Nanobody design against an alphaproteobacterial SRPBCC domain-containing protein

The target was an SRPBCC domain-containing protein from Alphaproteobacteria: MTDIRKIENPFFVKVERDFDASVETVFDAWLDGKNVGNWLFATPDGIMKEVDVDPREGGRFIIGEQRGEEYARHVGRYHLIDKPKKIIFSYYYETGDEDELESNVVIEFKATEQGCSIILTHEMDDVYAEYEESAINGWTMIFDGLDAIL

Starting nanobody (both chains numbered sequentially): QVQLVESGGGLVQAGDSLRLSCAASGRLAGPVAVGWFRQALGKEREFVAVIRWSGGSTYYTDSVKGRFTISRDNAKNTVYLQMNSLKPEDTAVYYCARWIDVRDGLFRDAPDKIYWGQGTQVTVSS

A model of the two together, with the target as the first chain:
Amino acid sequence: MTDIRKIENPFFVKVERDFDASVETVFDAWLDGKNVGNWLFATPDGIMKEVDVDPREGGRFIIGEQRGEEYARHVGRYHLIDKPKKIIFSYYYETGDEDELESNVVIEFKATEQGCSIILTHEMDDVYAEYEESAINGWTMIFDGLDAIL
Amino acid sequence: QVQLVESGGGLVQAGDSLRLSCAASGRLAGPVAVGWFRQALGKEREFVAVIRWSGGSTYYTDSVKGRFTISRDNAKNTVYLQMNSLKPEDTAVYYCARWIDVRDGLFRDAPDKIYWGQGTQVTVSS
Repeated sequence: MTDIRKIENPFFVKVERDFDASVETVFDAWLDGKNVGNWLFATPDGIMKEVDVDPREGGRFIIGEQRGEEYARHVGRYHLIDKPKKIIFSYYYETGDEDELESNVVIEFKATEQGCSIILTHEMDDVYAEYEESAINGWTMIFDGLDAIL
Repeated sequence: QVQLVESGGGLVQAGDSLRLSCAASGRLAGPVAVGWFRQALGKEREFVAVIRWSGGSTYYTDSVKGRFTISRDNAKNTVYLQMNSLKPEDTAVYYCARWIDVRDGLFRDAPDKIYWGQGTQVTVSS
């Protein structure tokens, strides 16, 4: 596990979701460089252009999507990959001026009777606290995308 | 909750200068933008200038370019609008505003959330 950047004024969002796929299948989907760009950070109207994933502890990922005139580039790093139980990564949205607002994502996987349950915890700077509902909705949309490819 | 308090308005003559201040009671960090808008009597509120807290990039409406300068003091949590070469058409109530440019794909459909100050009157006589 590599060191995670400390956020001095943290705000947390937690989203829980069940899937009808095995724990191993759901876990591996987060690290699959061939398919992860089909759902992670994907939006309905966007065109995914960059998917570059090094799925190891300390490895980086880039997931870049063209959204009309805007290029949305998510640059991240894996801090923990504990298969099949837990993934920790950090990422930031690359705009130049706003690179310093890196956030941390903790994903916990549990086997269930029907397949798998995820608890995702997203740690952000508390300036984002007023956007809690939008963050929950965003992760929900991402999880809908994950469900569709499983 | 963020509160914004403007100060520095007043009555001046054309050609004079004024400096407006906007003090924030809440924390400003990262992608937060702080800007100035103005509303002349009988008109809609219009954008004047903005500074992004991270990186310090600025943008101005065309009618004030070269005359107005927006700046910040991180230690005081304060944004300034230096207004030089004032004209009668600059007469307005000036409002400080704070928002976040939410561009991360996670927040694509985030609603605009703008905090406004109470405003300070600037009157420029000919």

All structures and effects on binding described here were computed predictions, not laboratory measurements.

The first mutant, Val102→Leu, ranked better than the start. In CDR3, valine had rested against target Tyr131, and leucine reached target Tyr128 as well. The longer hydrophobic side chain probably filled the space beside these rings more fully. This became the working design.

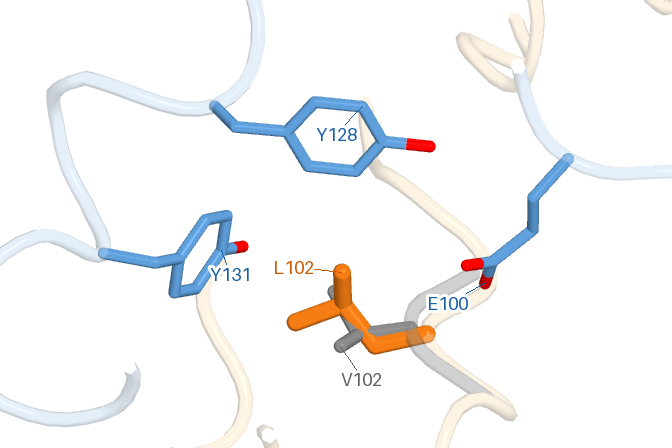
Val102→Leu near target Tyr128 and Tyr131, with the old side chain gray, the new one orange and target residues blue. The close-ups each come from a single predicted structure, whose polar contacts are dashed; a bond that most other predictions lack is treated as absent in the text.

Gly105→Pro/Phe107→Leu/Asp109→Glu, all in CDR3, ranked far worse than the working design. Leu107 kept target Tyr128 and Ala135 but lost Tyr131. Pro105 pressed against target Arg67, His74 and Tyr93, where glycine had made only light contacts, and Glu109 just grazed target Ser134. Losing the aromatic ring or stiffening the loop could each have been responsible.

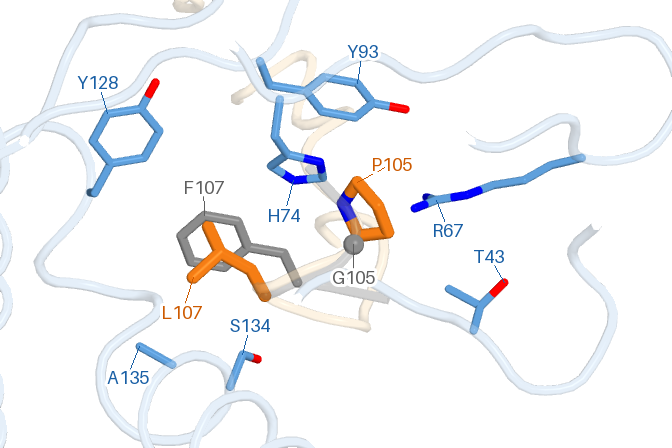
Phe107→Leu and Gly105→Pro with target Arg67, His74, Tyr93, Tyr128 and Ala135.

Pro31→Phe/Tyr115→Asn was predicted to weaken binding. In CDR1, Phe31 kept proline's contacts with target Leu101 and Tyr128 and added Glu98. At the end of CDR3, Asn115 gave up tyrosine's hydrogen bond and packing with target Glu130. The two effects could not be separated.

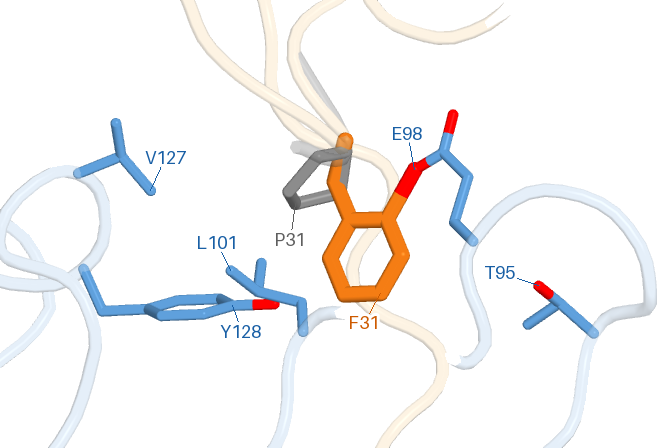
Pro31→Phe beside target Glu98, Leu101 and Tyr128.

Gly30→Ser/Asp109→Ser/Tyr115→Phe ranked worse. Ser30 in CDR1 hydrogen-bonded to the backbone of target Asp99, and Ser109 met target Met141. Phe115 lay against target Glu130 and Tyr131 but lacked the hydroxyl that had bonded to Glu130. New hydrogen bonds appeared elsewhere, while binder Ala110 left target Tyr131. With gains and losses mixed, the contacts gave no clear explanation.

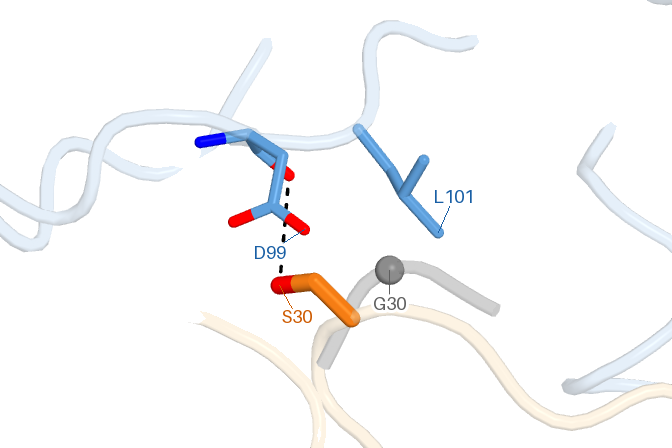
Gly30→Ser near target Asp99 and Leu101.

With Asp101→Glu/Tyr115→Leu, the ranking was essentially unchanged, and the working design was kept. Either acid at binder position 101 only brushed target Glu100. Leu115 lost the hydrogen bond and packing with target Glu130, which suggested that these tyrosine contacts were dispensable.

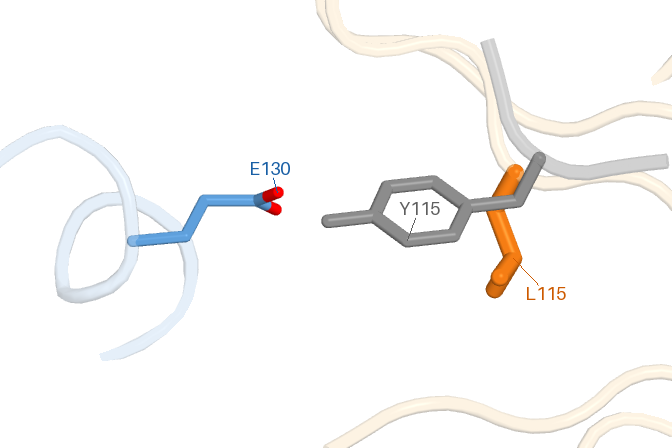
Tyr115→Leu with target Glu130.

Ser57→Arg, in CDR2, ranked about the same and was not adopted. Serine had no stable partner, whereas arginine formed a salt bridge with target Asp97. Such a pair may barely repay the cost of displacing water and ordering a long side chain.

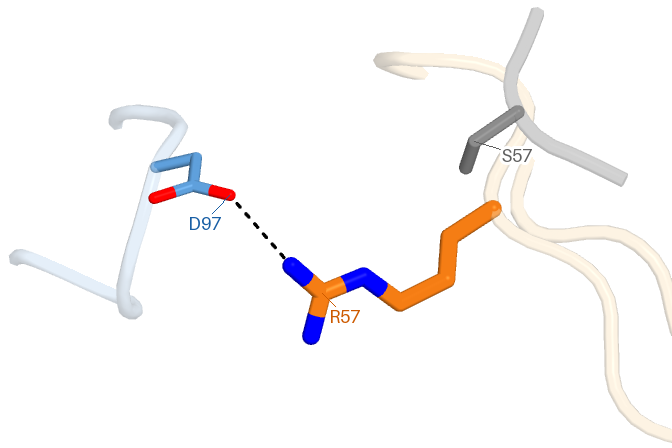
Ser57→Arg with target Asp97.

The CDR3 mutant Ile100→Gly/Asp104→Asn/Arg108→His was expected to hurt binding. Glycine removed the side chain that had lain against target Val127 and Tyr131. His108 kept target Thr43 and reached Met141, but lost arginine's salt bridge to target Asp45. Asn104 preserved aspartate's contacts, including the hydrogen bond to target Tyr91, making the other two changes the likelier causes.

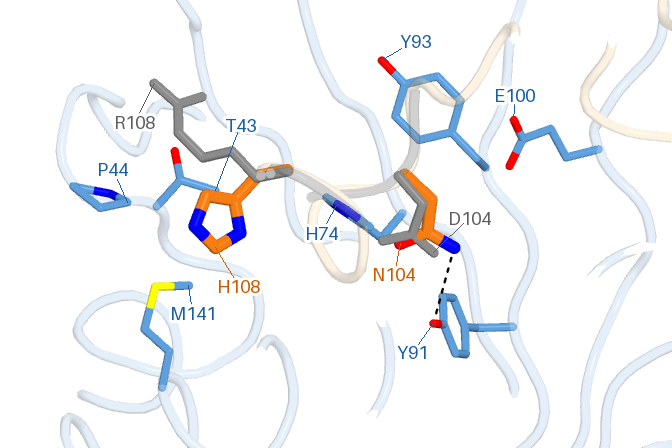
Asp104→Asn and Arg108→His among target Thr43, Tyr91, Tyr93 and Met141.

Arg52→Tyr/Ile100→Pro ranked worse. Tyr52 in CDR2 abandoned a salt bridge with target Glu98, while Pro100 lost target Val127 and only skimmed Tyr131. Binder Arg27 also lost its bridge to target Asp125. Both charge pairing and hydrophobic packing had diminished, and either might have mattered.

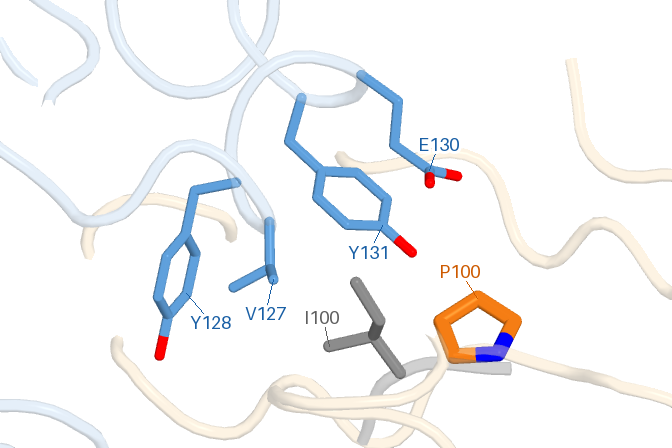
Ile100→Pro near target Val127, Tyr128 and Tyr131.

On its own, Phe107→Asn was predicted to weaken binding greatly. The ring had nestled among target Tyr128, Tyr131 and Ala135, whereas the small polar amide made only glancing contacts. Binder Leu102 also came away from target Tyr131, and binder Asp104 stopped packing against target Tyr91. Phenylalanine therefore seemed both to fill a hydrophobic site and to brace the surrounding loop.

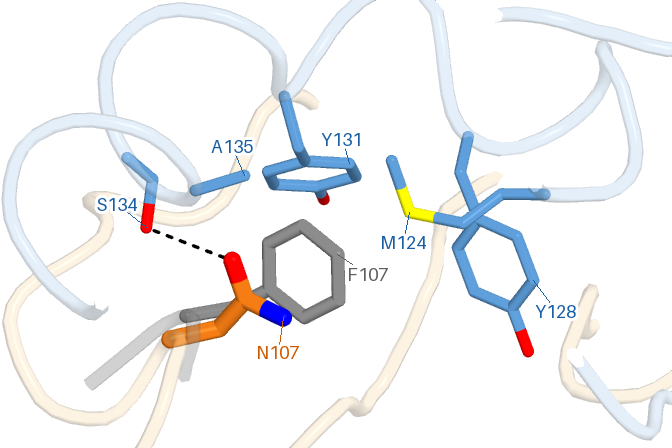
Phe107→Asn among target Tyr128, Tyr131, Ser134 and Ala135.

Gly30→Ala/Tyr115→Gly ranked worse. Ala30 only grazed target Asp99 and Leu101, adding little over glycine, and Gly115 lost target Glu130. Since Leu115 had shed the same contacts without evident cost, a backbone effect was plausible: position 30 may have needed glycine's freedom, or glycine at 115 may have loosened CDR3.

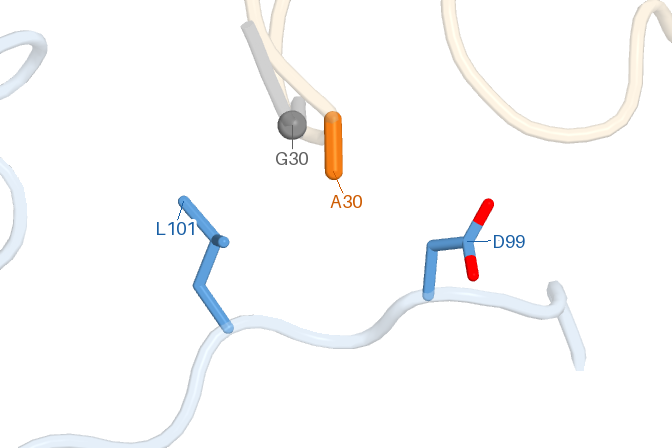
Gly30→Ala near target Asp99 and Leu101.

Arg27→Ser/Asp101→Lys was expected to hurt. Arg27 in CDR1 had touched target Asn9 and formed salt bridges with Asp125 and Asp126, none of which the short, neutral serine maintained. Lys101 remained as marginal to target Glu100 as aspartate had been, so the lost bridges were the more probable cause.

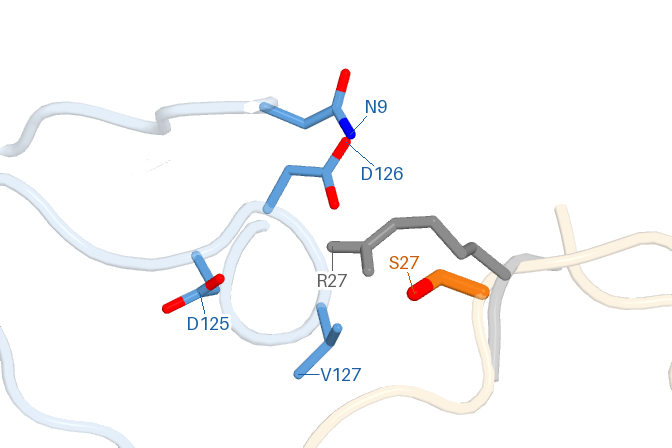
Arg27→Ser beside target Asn9, Asp125 and Asp126.

The single change Leu106→Thr ranked worse. Leucine in CDR3 had covered Ala135, Gly138 and Trp139 on a target helix. Threonine kept only Trp139 of these, instead touching target Phe41 and hydrogen-bonding to Tyr91. Neighboring binder residues gained polar contacts too, but these apparently could not replace a nonpolar fit over the helix's small residues.

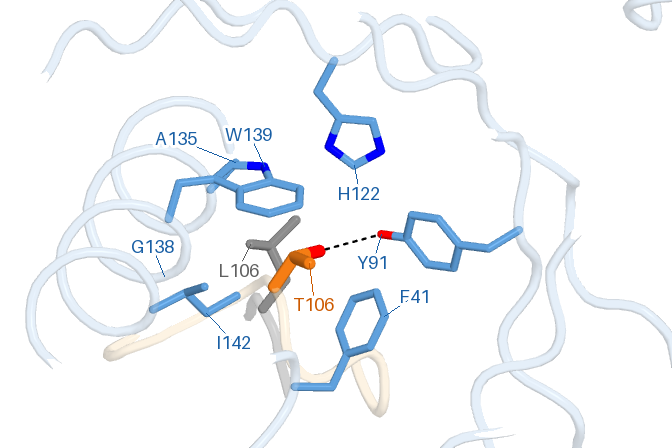
Leu106→Thr with target Phe41, Tyr91, Ala135, Gly138 and Trp139.

For Leu102→Tyr, the prediction was much weaker binding. Tyrosine kept target Tyr128 but traded Tyr131 for Tyr93. Binder Leu106 also lost target Ala135, and binder Lys113 lost target Tyr131. Valine and leucine had both reached that residue, so the bulkier ring probably fitted poorly and shifted the loop.

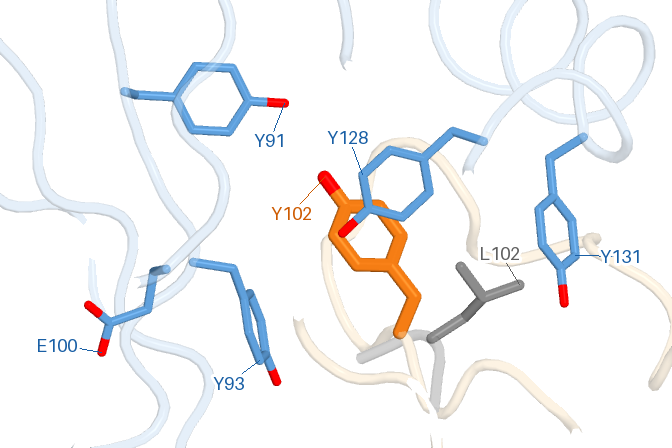
Leu102→Tyr among target Tyr93, Tyr128 and Tyr131.

Ile100→Gln/Arg103→Phe/Arg108→Thr ranked far worse. Gln100 retained target Tyr131 but not Val127, and Thr108 lost the salt bridge to target Asp45. Phe103 settled on target Tyr131, giving up arginine's packing and backbone hydrogen bond with target Tyr93. Binder Leu102 left both of its target tyrosines, suggesting a rearrangement of CDR3 that could not be pinned on one change.

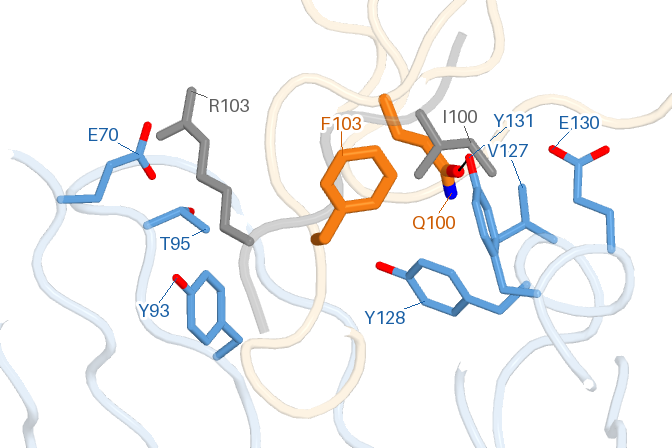
Ile100→Gln and Arg103→Phe with target Tyr93, Val127 and Tyr131.

Ala33→Tyr/Ser57→Arg/Gly105→Ser was predicted to strengthen binding and became the working design. Where glycine had hardly engaged, Ser105 sat against target Phe41, hydrogen-bonded to that residue's backbone and to target Arg67, and used its own backbone to bond to target His74. Arg57 paired with target Asp97 and bonded to the backbone of Thr95. Position 33 in CDR1 made no lasting contact before or after, and binder Ile100 took over target Tyr128 from Leu102. As Arg57 alone had been neutral, the serine's polar network was a plausible source of the gain, though it was never tested separately.

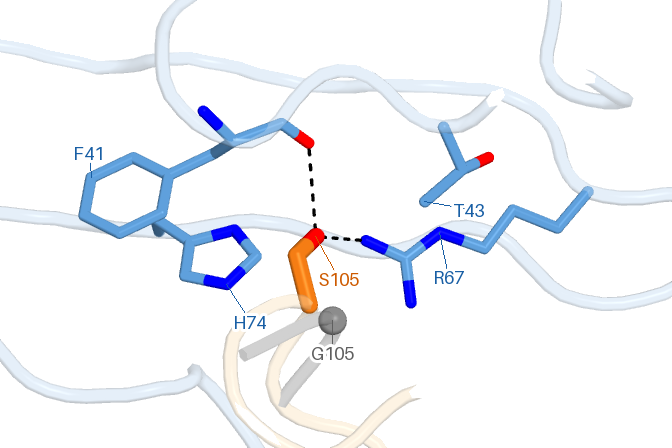
Gly105→Ser beside target Phe41, Arg67 and His74.

Thr58→Pro/Asp109→Tyr ranked better than that working design, and both changes were carried forward. Aspartate had only brushed target Ser134 and Met141, whereas tyrosine rested on Met141, a good partner for an aromatic ring. Pro58 in CDR2, like threonine, had no stable target contact, but could have affected loop shape. Hydrogen bonds were also gained and lost elsewhere, so neither change could take sole credit.

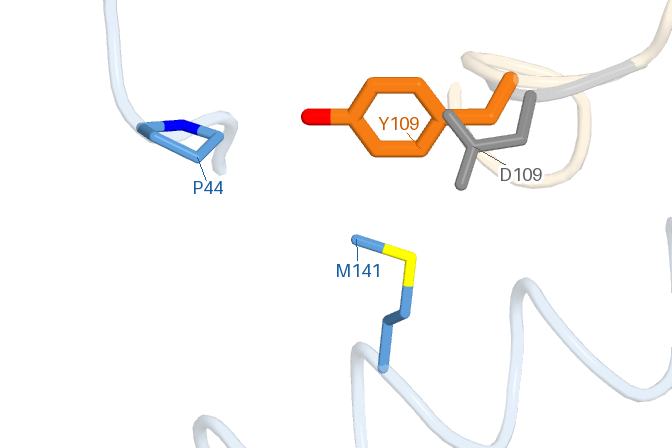
Asp109→Tyr near target Pro44 and Met141.

Tyr115→His left predicted binding about the same and was not kept. Histidine preserved the hydrogen bond to target Glu130 without tyrosine's packing, another sign that this position had some latitude.

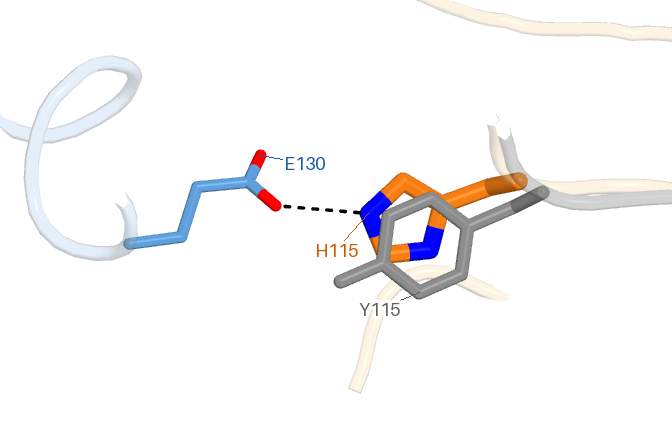
Tyr115→His with target Glu130.

The best design overall carried Ala33→Tyr/Ser57→Arg/Thr58→Pro/Val102→Leu/Gly105→Ser/Asp109→Tyr. It ranked far better than the start, and its interface was predicted with confidence.

Final sequence: QVQLVESGGGLVQAGDSLRLSCAASGRLAGPVYVGWFRQALGKEREFVAVIRWSGGRPYYTDSVKGRFTISRDNAKNTVYLQMNSLKPEDTAVYYCARWIDLRDSLFRYAPDKIYWGQGTQVTVSS

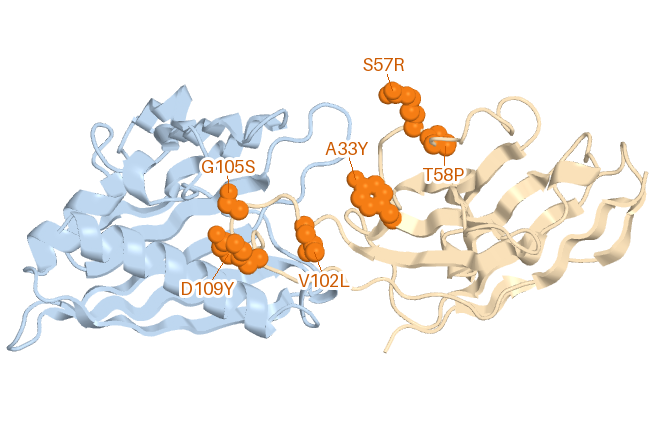
The final complex, with the target pale blue, the binder pale orange and side chains that differ from the start as orange spheres.

Overall, the predictions favored a hydrophobic CDR3 face against the target's helical surface from Val127 to Trp139. The clearest preferences, from single changes in the binder, were phenylalanine at 107, leucine at 106 and a medium-sized aliphatic residue at 102, where leucine beat valine. Combined changes gave less direct support for isoleucine at 100, a small hydrogen-bonding serine at 105 and an aromatic residue at 109 against target Met141.

Around that core, the favored designs kept binder Arg27, Arg52 and Arg108 paired with target Asp125 and Asp126, Glu98, and Asp45, respectively, although adding a bridge from Arg57 alone made no difference. Binder position 115 tolerated histidine and, alongside Glu101, leucine. The predictions argued against small polar residues at 106 or 107 and tyrosine at 102 and, less certainly, against proline at 105 or replacing Gly30, Pro31 or Ile100. Extra hydrogen bonds were not expected to help when they came at the expense of the hydrophobic core.